# Reshaping a minibinder against a phage connector protein

The surface our binder covers is built from short strands and loops, chiefly the C-terminal stretch of a phage gp6-like head-tail connector protein from an unclassified Sulfitobacter. Every structure and outcome here is computed rather than measured.

Target sequence: MEIMDEIAPAVTVEDFLAATHMPEGDAADRFAIEMALSAAEAMVTTATGRPLSERLCRFELPAGWATWSVPVLPVSSVEMVEAQNILGAWVELGAVAVLRDAYSAPVVELVPVTASRLRITVKAGYAENPLPQLRQAVILLAKEWFEAGIAVEDQGKLELSFGALRLIKQVRYRPAAQFGWVG

Starting binder, 72 residues: SLEAFLDKIRDELGDELSDENLEDIFDAIRQIKKENPEYKNFTFSIHKPYDDDEDDYYVDVSYKPYDEYLNQ

In silico complex, binder last:
Amino acid sequence: MEIMDEIAPAVTVEDFLAATHMPEGDAADRFAIEMALSAAEAMVTTATGRPLSERLCRFELPAGWATWSVPVLPVSSVEMVEAQNILGAWVELGAVAVLRDAYSAPVVELVPVTASRLRITVKAGYAENPLPQLRQAVILLAKEWFEAGIAVEDQGKLELSFGALRLIKQVRYRPAAQFGWVG
Amino acid sequence: SLEAFLDKIRDELGDELSDENLEDIFDAIRQIKKENPEYKNFTFSIHKPYDDDEDDYYVDVSYKPYDEYLNQ
């Protein structure tokens, strides 16, 4: 998955301070909070498959599938479908994709194309009001990492609290695994 | 072969799913192919809709048949 645009944060420093009842602190504290929130949002997004704010996501897949289960939720639209030509260049296709189940289990139905690879760009994530568990997980993780002082740069080495993990598990999207059979 | 295809599924999902879940998936694939003899090509979608914390966790299989020209 490749993100094609700038992402607005789903939890601002102001939101974080209000939710945690923490003092504003100095400019260094604000910067550390911003970094912790950015890392926590990225981790929650990856762990749940639910981008907390809207973005353009580009995926590369083999051609020849009749359907494609999008690995993120929700999906508001298919923005572009490209096929790779024999020179390796990407050529935009028209009218080859139909999006189904955008807010539950997004699936793209594909019209047959003659290509080896496809590249699909979708608009994904919550335009507004992400699930409360997502925002709360971000706030909880960011607070833990900010208070630890070094967790921001090394988010993969710290153990998740039971509370943050429980929130993630309640809302995580598990896309269908797809397998092609050719007889 | 069918066994090679099922082995591929086991290789990719075996760390996430129990042996019972894998056998349920394989039985569903066999039944789908048996019930749809007119189609040679399928996309199988394996759904794991809920949390894997429980022993009775269940998986489901859906499918879409397609024409050979989709594989050109």
């Amino acid at each position: 998955m490749e993100i094609m645009d700038e992402i607005a944060p789903a939890v601002t420093v102001e939101d974080f301070l209000a939710a945690t009842h923490m003092p504003e602190g100095d400019a260094a504290d604000r910067f550390a909070i911003e970094m912790a929130l950015s890392a926590a949002e990225a981790m929650v997004t990856t762990a749940t498959g639910r981008p907390l704010s809207e973005r353009l996501c580009r995926f590369e897949l083999p051609a020849g599938w009749a359907t494609w289960s999008v690995p993120v939720l929700p999906v508001s639209s298919v923005e572009m479908v490209e096929a790779q030509n024999i020179l390796g260049a990407w050529v935009e296709l028209g009218a080859v994709a139909v999006l189904r189940d955008a807010y539950s289990a997004p699936v793209v139905e594909l019209v047959p194309v003659t290509a080896s690879r496809l590249r699909i760009t979708v608009k994904a994530g919550y335009a507004e009001n992400p699930l409360p568990q997502l925002r709360q997980a971000v706030i909880l993780l960011a607070k833990e990492w900010f208070e630890a002082g070094i967790a921001v740069e090394d988010q993969g080495k710290l153990e998740l609290s039971f509370g943050a993990l429980r929130l993630i598990k309640q809302v995580r999207y598990r896309p269908a695994a797809q397998f092609g059979w050719v007889g | 072969s069918l066994e090679a295809f099922l082995d591929k599924i086991r290789d990719e999902l075996g760390d996430e799913l129990s042996d019972e879940n894998l056998e349920d998936i394989f039985d569903a694939i066999r039944q789908i192919k048996k019930e749809n003899p007119e189609y040679k090509n399928f996309t199988f979608s394996i759904h794991k809709p809920y949390d894997d914390d429980e022993d009775d966790y269940y998986v489901d299989v859906s499918y879409k048949p397609y024409d050979e020209y989709l594989n050109q």

The binder's first strand pairs with the target's backbone at A177, F179 and W181, while its first helix lies over the rings of target F179 and W181. An acidic binder loop reaches target K169 and R172. Every replacement below is in the binder.

## L13F and D53P

Q: Is predicted binding tighter or looser after L13F and D53P?

A: Looser, and the complex cannot be modelled reliably. Helix residue L13 sits against target A177 and F179, where phenylalanine may be too bulky. Proline cannot supply loop residue D53's salt bridge to target K169. Either could be responsible.

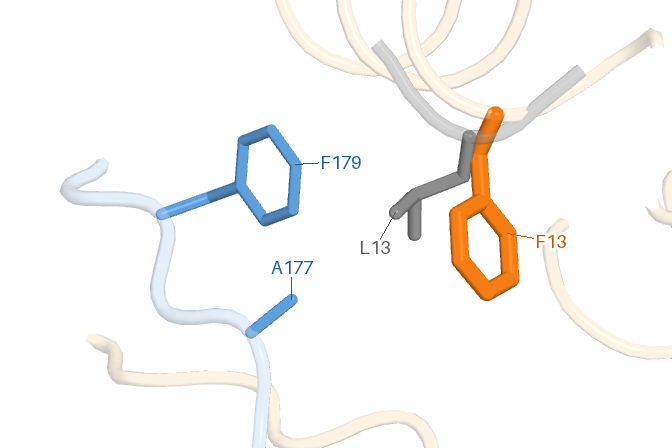
L13F on the earlier pose beside target A177 and F179, with the old side chain gray, the new orange and the target blue. Each close-up shows one of several predicted models, with close polar atoms joined by dashes; the text follows the consensus of the predictions, so the two can differ.

## H47L and K48E

Q: If we swap in H47L and K48E, is the binder predicted to hold on differently?

A: Yes, it loses hold. Strand residue H47 rests on target A176, and loop residue K48 lies near the like charge of target R174. Reversing that charge sounds helpful, but without a trustworthy pose the loss goes unexplained.

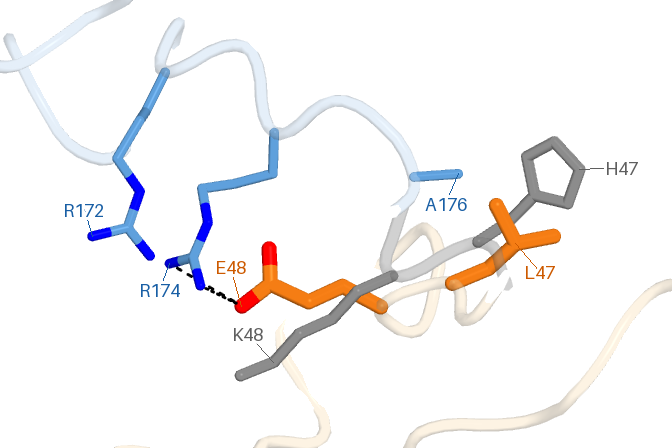
H47L and K48E with target R172, R174 and A176.

## L2E, E12M and F44Y

Q: Would L2E, E12M and F44Y be expected to bind less well than the best design so far?

A: Yes, less well, with no dependable placement. Helix residues L2 and E12 touch target W181 and F179, respectively, and strand residue F44 also meets W181. Adding a charge and a hydroxyl around that tryptophan may disturb its greasy surroundings.

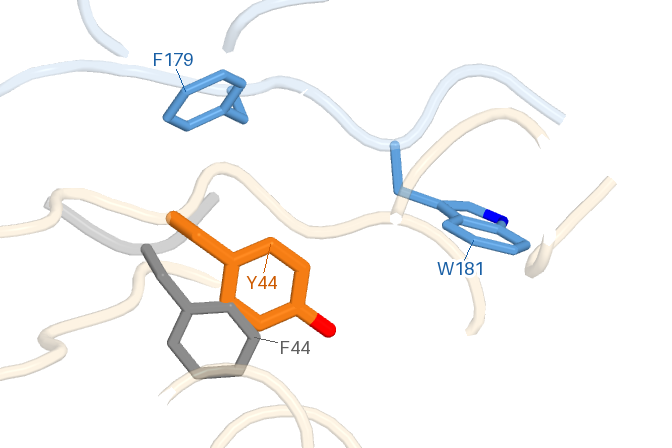
F44Y with target F179 and W181.

## I9V and K33Q

Q: Do I9V and K33Q enhance predicted binding?

A: No, they reduce it, and the pose becomes uncertain. I9 covers target F179, while K33, in the second helix, lies against target W181. Both replacements are shorter and may leave these rings less covered.

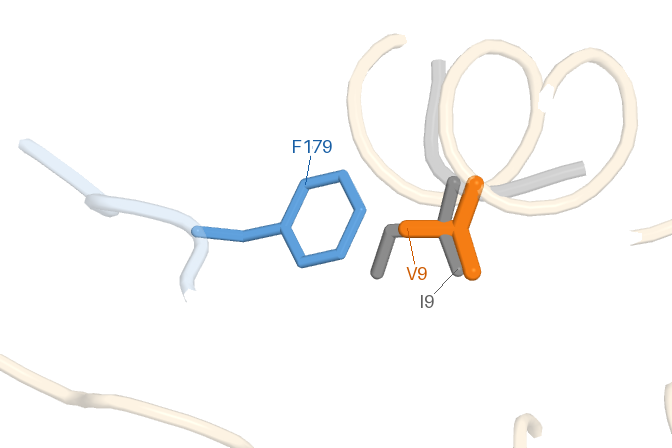
I9V on the earlier pose, with target F179.

## E12Q, L13E and F42L

Q: Are E12Q, L13E and F42L a predicted improvement over the best design so far?

A: No, a step backward, with no reliable complex. E12 and L13 flank target F179, and strand residue F42 meets target W181. A charge at nonpolar position 13 or the lost ring at 42 could each be costly.

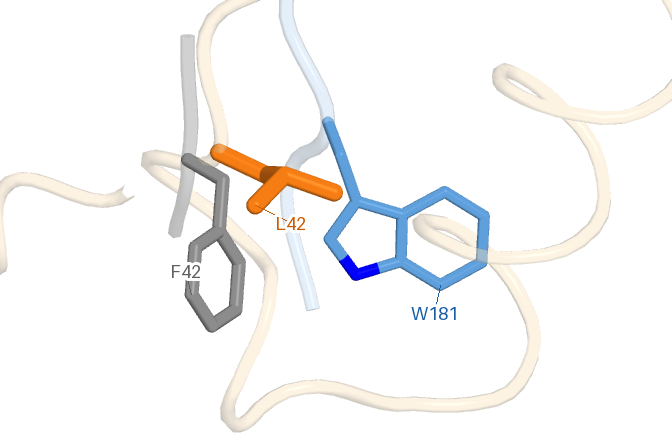
F42L on the earlier pose, with target W181.

## I9M, D51F and Y69N

Q: Tighter or looser predicted binding after I9M, D51F and Y69N?

A: Looser, with no convincing pose. Methionine changes the shape that I9 presents to target F179, and phenylalanine removes the charge pairing loop residue D51 with target R172. Y69 has no consistent target contact to lose.

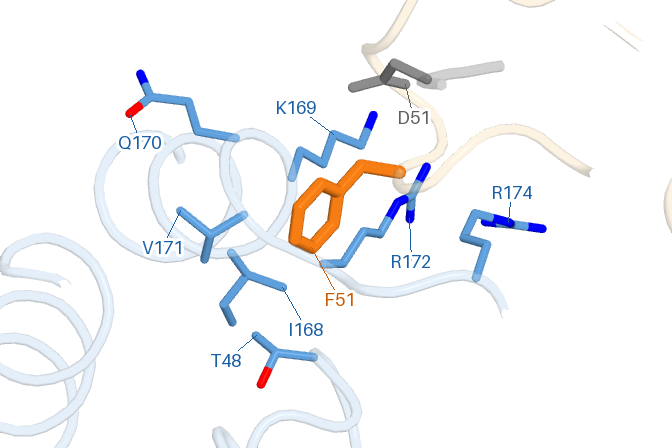
D51F on the earlier pose, near target K169, R172 and R174.

## L2Q and E12A

Q: With L2Q and E12A swapped in, does the modelled hold change?

A: Not really. Q2 still touches target W181, A12 still touches target F179, and binder H47 gains a hydrogen bond to target R174's backbone. These helix positions appear somewhat forgiving, but we keep the starting design.

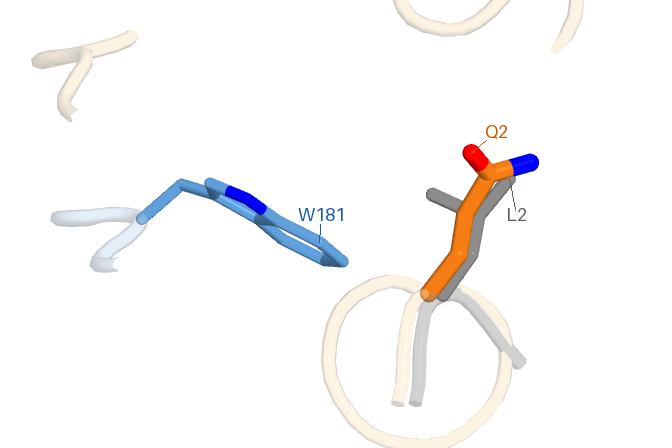
L2Q with target W181, the old binder overlaid on the new pose.

## E16P and D52N

Q: Would E16P and D52N be expected to bind less well?

A: Yes, less well, and the binder's placement is doubtful. E16 has no steady target contact, but proline could distort its helix. Neutral asparagine cannot keep loop residue D52's salt bridge to target R172.

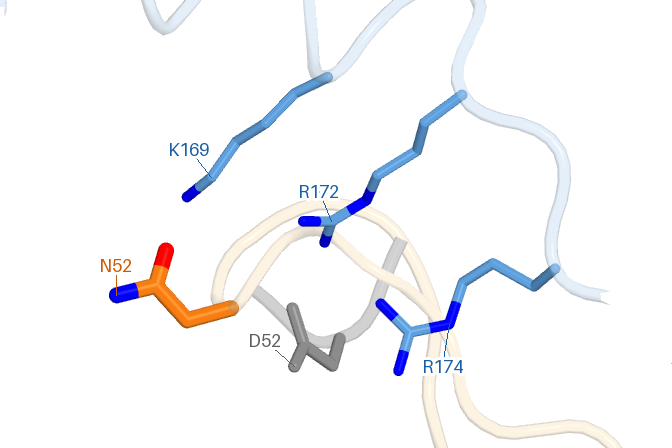
D52N on the earlier pose, with target K169, R172 and R174.

## K8E, S45L and H47F

Q: Do K8E, S45L and H47F enhance predicted binding?

A: Yes, greatly. On the strand, S45 offers a hydrogen bond to target Q178, whereas L45 nestles among target T67, V107, A176 and Q178. F47 stays on target A176, and E8 leans on target F179, which K8 only grazes. Binder T43 and Y69 gain contacts too, although D51 loses its salt bridge. Filling a partly nonpolar hollow with leucine is a plausible cause, but the three changes come together. We carry all three forward.

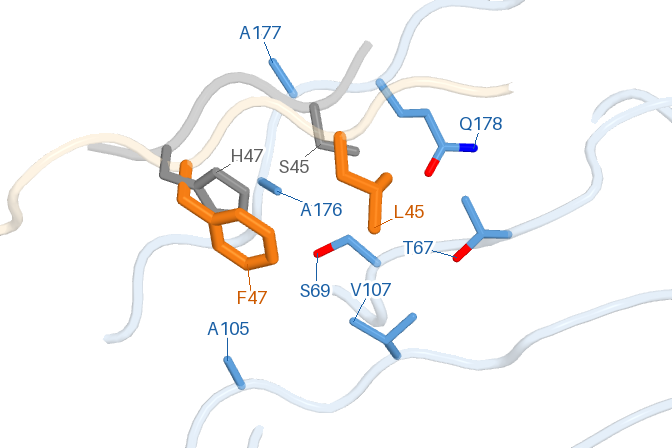
S45L and H47F with target T67, A105, V107, A176 and Q178.

## K33A, Y50E and K64E

Q: Are K33A, Y50E and K64E a predicted improvement?

A: No, a step backward. A33 still touches target W181, and loop position 50 skims target R174 either way. On the second strand, K64 lies against target A66 and T67 and forms a salt bridge with target E109. E64 loses all of this, perhaps repelled by that glutamate.

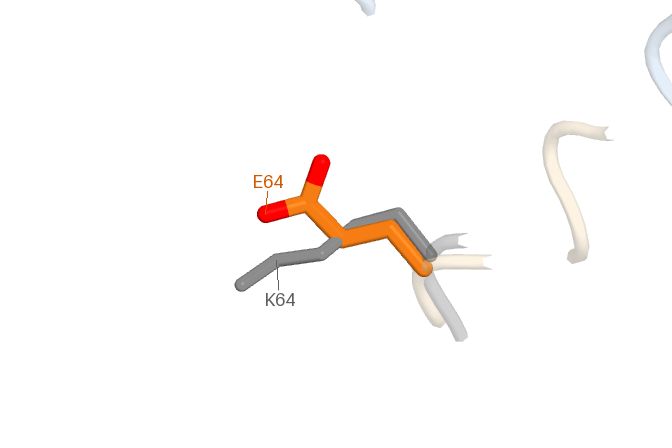
K64E, with the old binder overlaid on the new pose.

## T43N and K48M

Q: Is modelled binding tighter or looser after T43N and K48M?

A: Tighter. Like T43, N43 touches target W65 and T67 and hydrogen bonds to target A66's backbone. M48 exchanges a like charge near target R174 for a neutral chain lying along it, and binder E16 now forms a salt bridge with that arginine. Relieved repulsion may contribute, although K48E with H47L brought no benefit. Binder D53 loses its salt bridge, yet this becomes the best design so far.

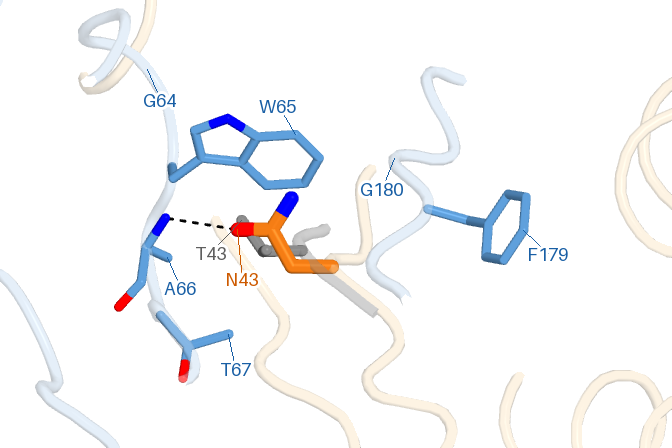
T43N with target W65, A66 and T67.

## E12R and K40G

Q: If we swap in E12R and K40G, is the hold expected to differ?

A: Not really, so neither is kept. R12 stays on target F179 and adds a hydrogen bond to target Q178's backbone. In the loop, G40 keeps K40's backbone bond to target G183 but loses the packing there and the bond to target W181. Gains and losses may cancel.

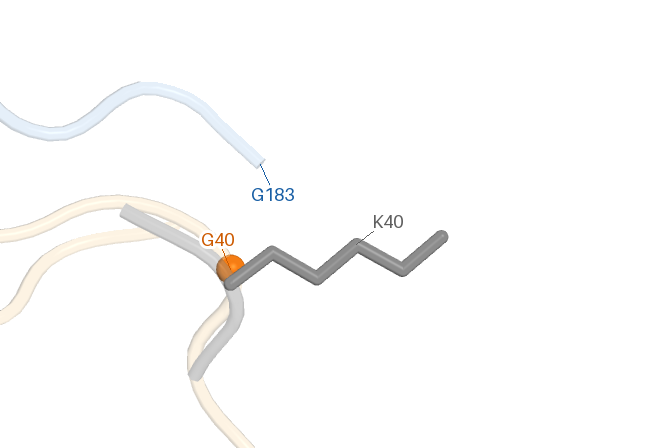
K40G with target G183.

## E12K and D55G

Q: Would E12K and D55G be predicted to bind less well than the best design so far?

A: No, better, and both are kept. K12 rests on target F179 as E12 does, and loop position 55 has no steady target contact either way. Binder L2, N43 and Y50 gain contacts while F44 loses one. The replaced residues' own contacts do not explain the gain, and since E12R with K40G changed little, positive charge alone is a doubtful reason.

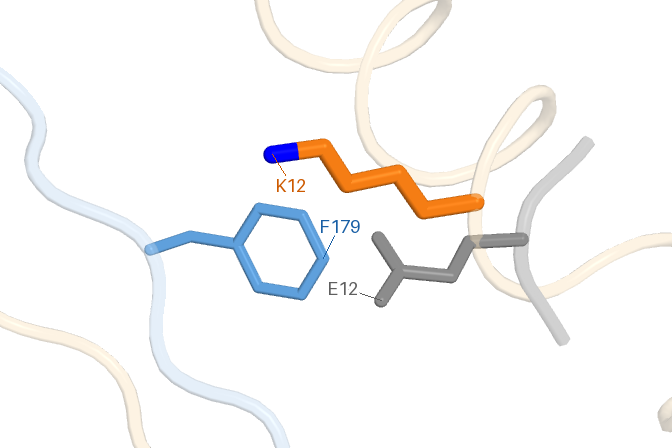
E12K with target F179.

## F5V and K40M

Q: Do F5V and K40M enhance computed binding?

A: No, they reduce it sharply. Helix residue F5 spans target F179, G180 and W181, but the smaller valine no longer reaches F179. M40 loses the same contacts as G40. Because that glycine was tolerated alongside E12R, the missing ring is the likelier cause.

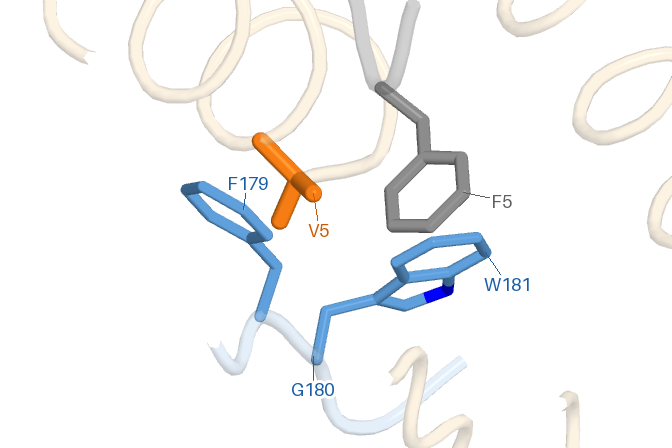
F5V with target F179, G180 and W181.

## I9V and Q72N

Q: Are I9V and Q72N a predicted improvement?

A: No, a step backward. V9 still touches target F179, but binder F5, E8 and F42 each lose a contact in that region. The terminal Q72 only brushes target V113 and T114, and N72 makes no steady contact. Both designs containing I9V fall behind, suggesting that isoleucine's extra carbon supports the packing.

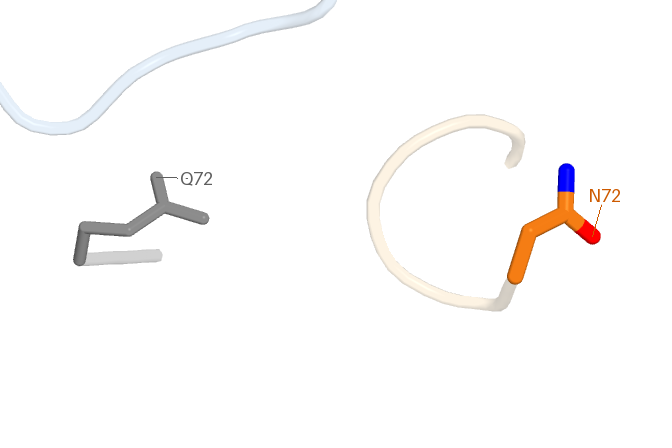
Q72N, with the old binder overlaid on the new pose.

## L45S and F47Y

Q: Tighter or looser predicted binding after L45S and F47Y?

A: Much looser. S45 loses leucine's contacts with target T67 and V107 and only grazes target A176, A177 and Q178. Y47 keeps target A176 but loses F47's contact with target A105, and binder N43 loses its bond to target A66. This supports a nonpolar pair here, without separating their contributions.

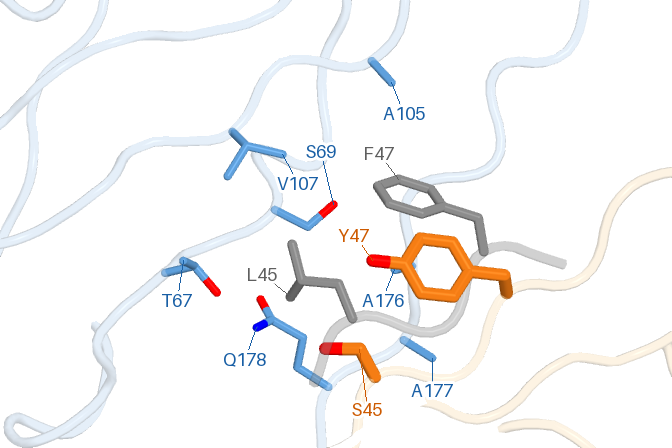
L45S and F47Y with target T67, A105, V107, A176 and Q178.

## What the target asks of a binder

The best design overall carries K8E, E12K, T43N, S45L, H47F, K48M and D55G. It is predicted to bind far better than the start, with a confidently modelled interface.

Final binder: SLEAFLDEIRDKLGDELSDENLEDIFDAIRQIKKENPEYKNFNFLIFMPYDDDEGDYYVDVSYKPYDEYLNQ

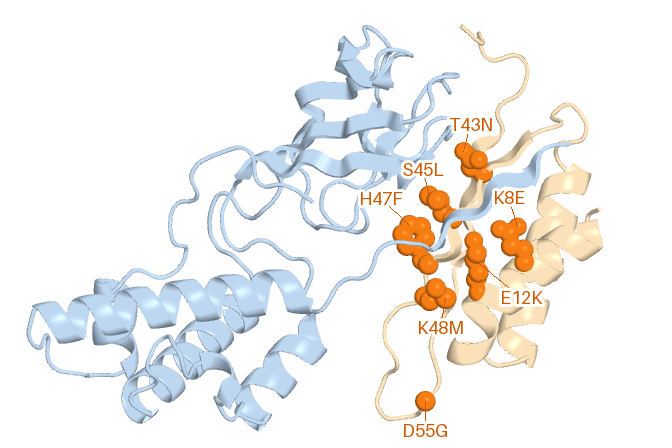
The final complex, with the target pale blue, the binder pale orange and the replaced side chains as orange spheres.

The predictions favor a binder strand that pairs through F42, F44 and I46 with target W181, F179 and A177. Around the two target rings they favor full-sized hydrophobic side chains, notably binder F5, I9 and L13, while positions 2 and 12 allow more variety. On the strand's other face, they favor leucine at 45 against target T67 and V107, and phenylalanine at 47 against target A105 and A176.

At the edges, the favored binder has a hydrogen-bonding residue at 43, neutral M48 and acidic E16 beside target R174, and K64 opposite target E109. The predictions argue against shrinking the side chains over target F179, making positions 45 and 47 polar, and setting like charges face to face. Because every design combines replacements, these single-position preferences remain inferences.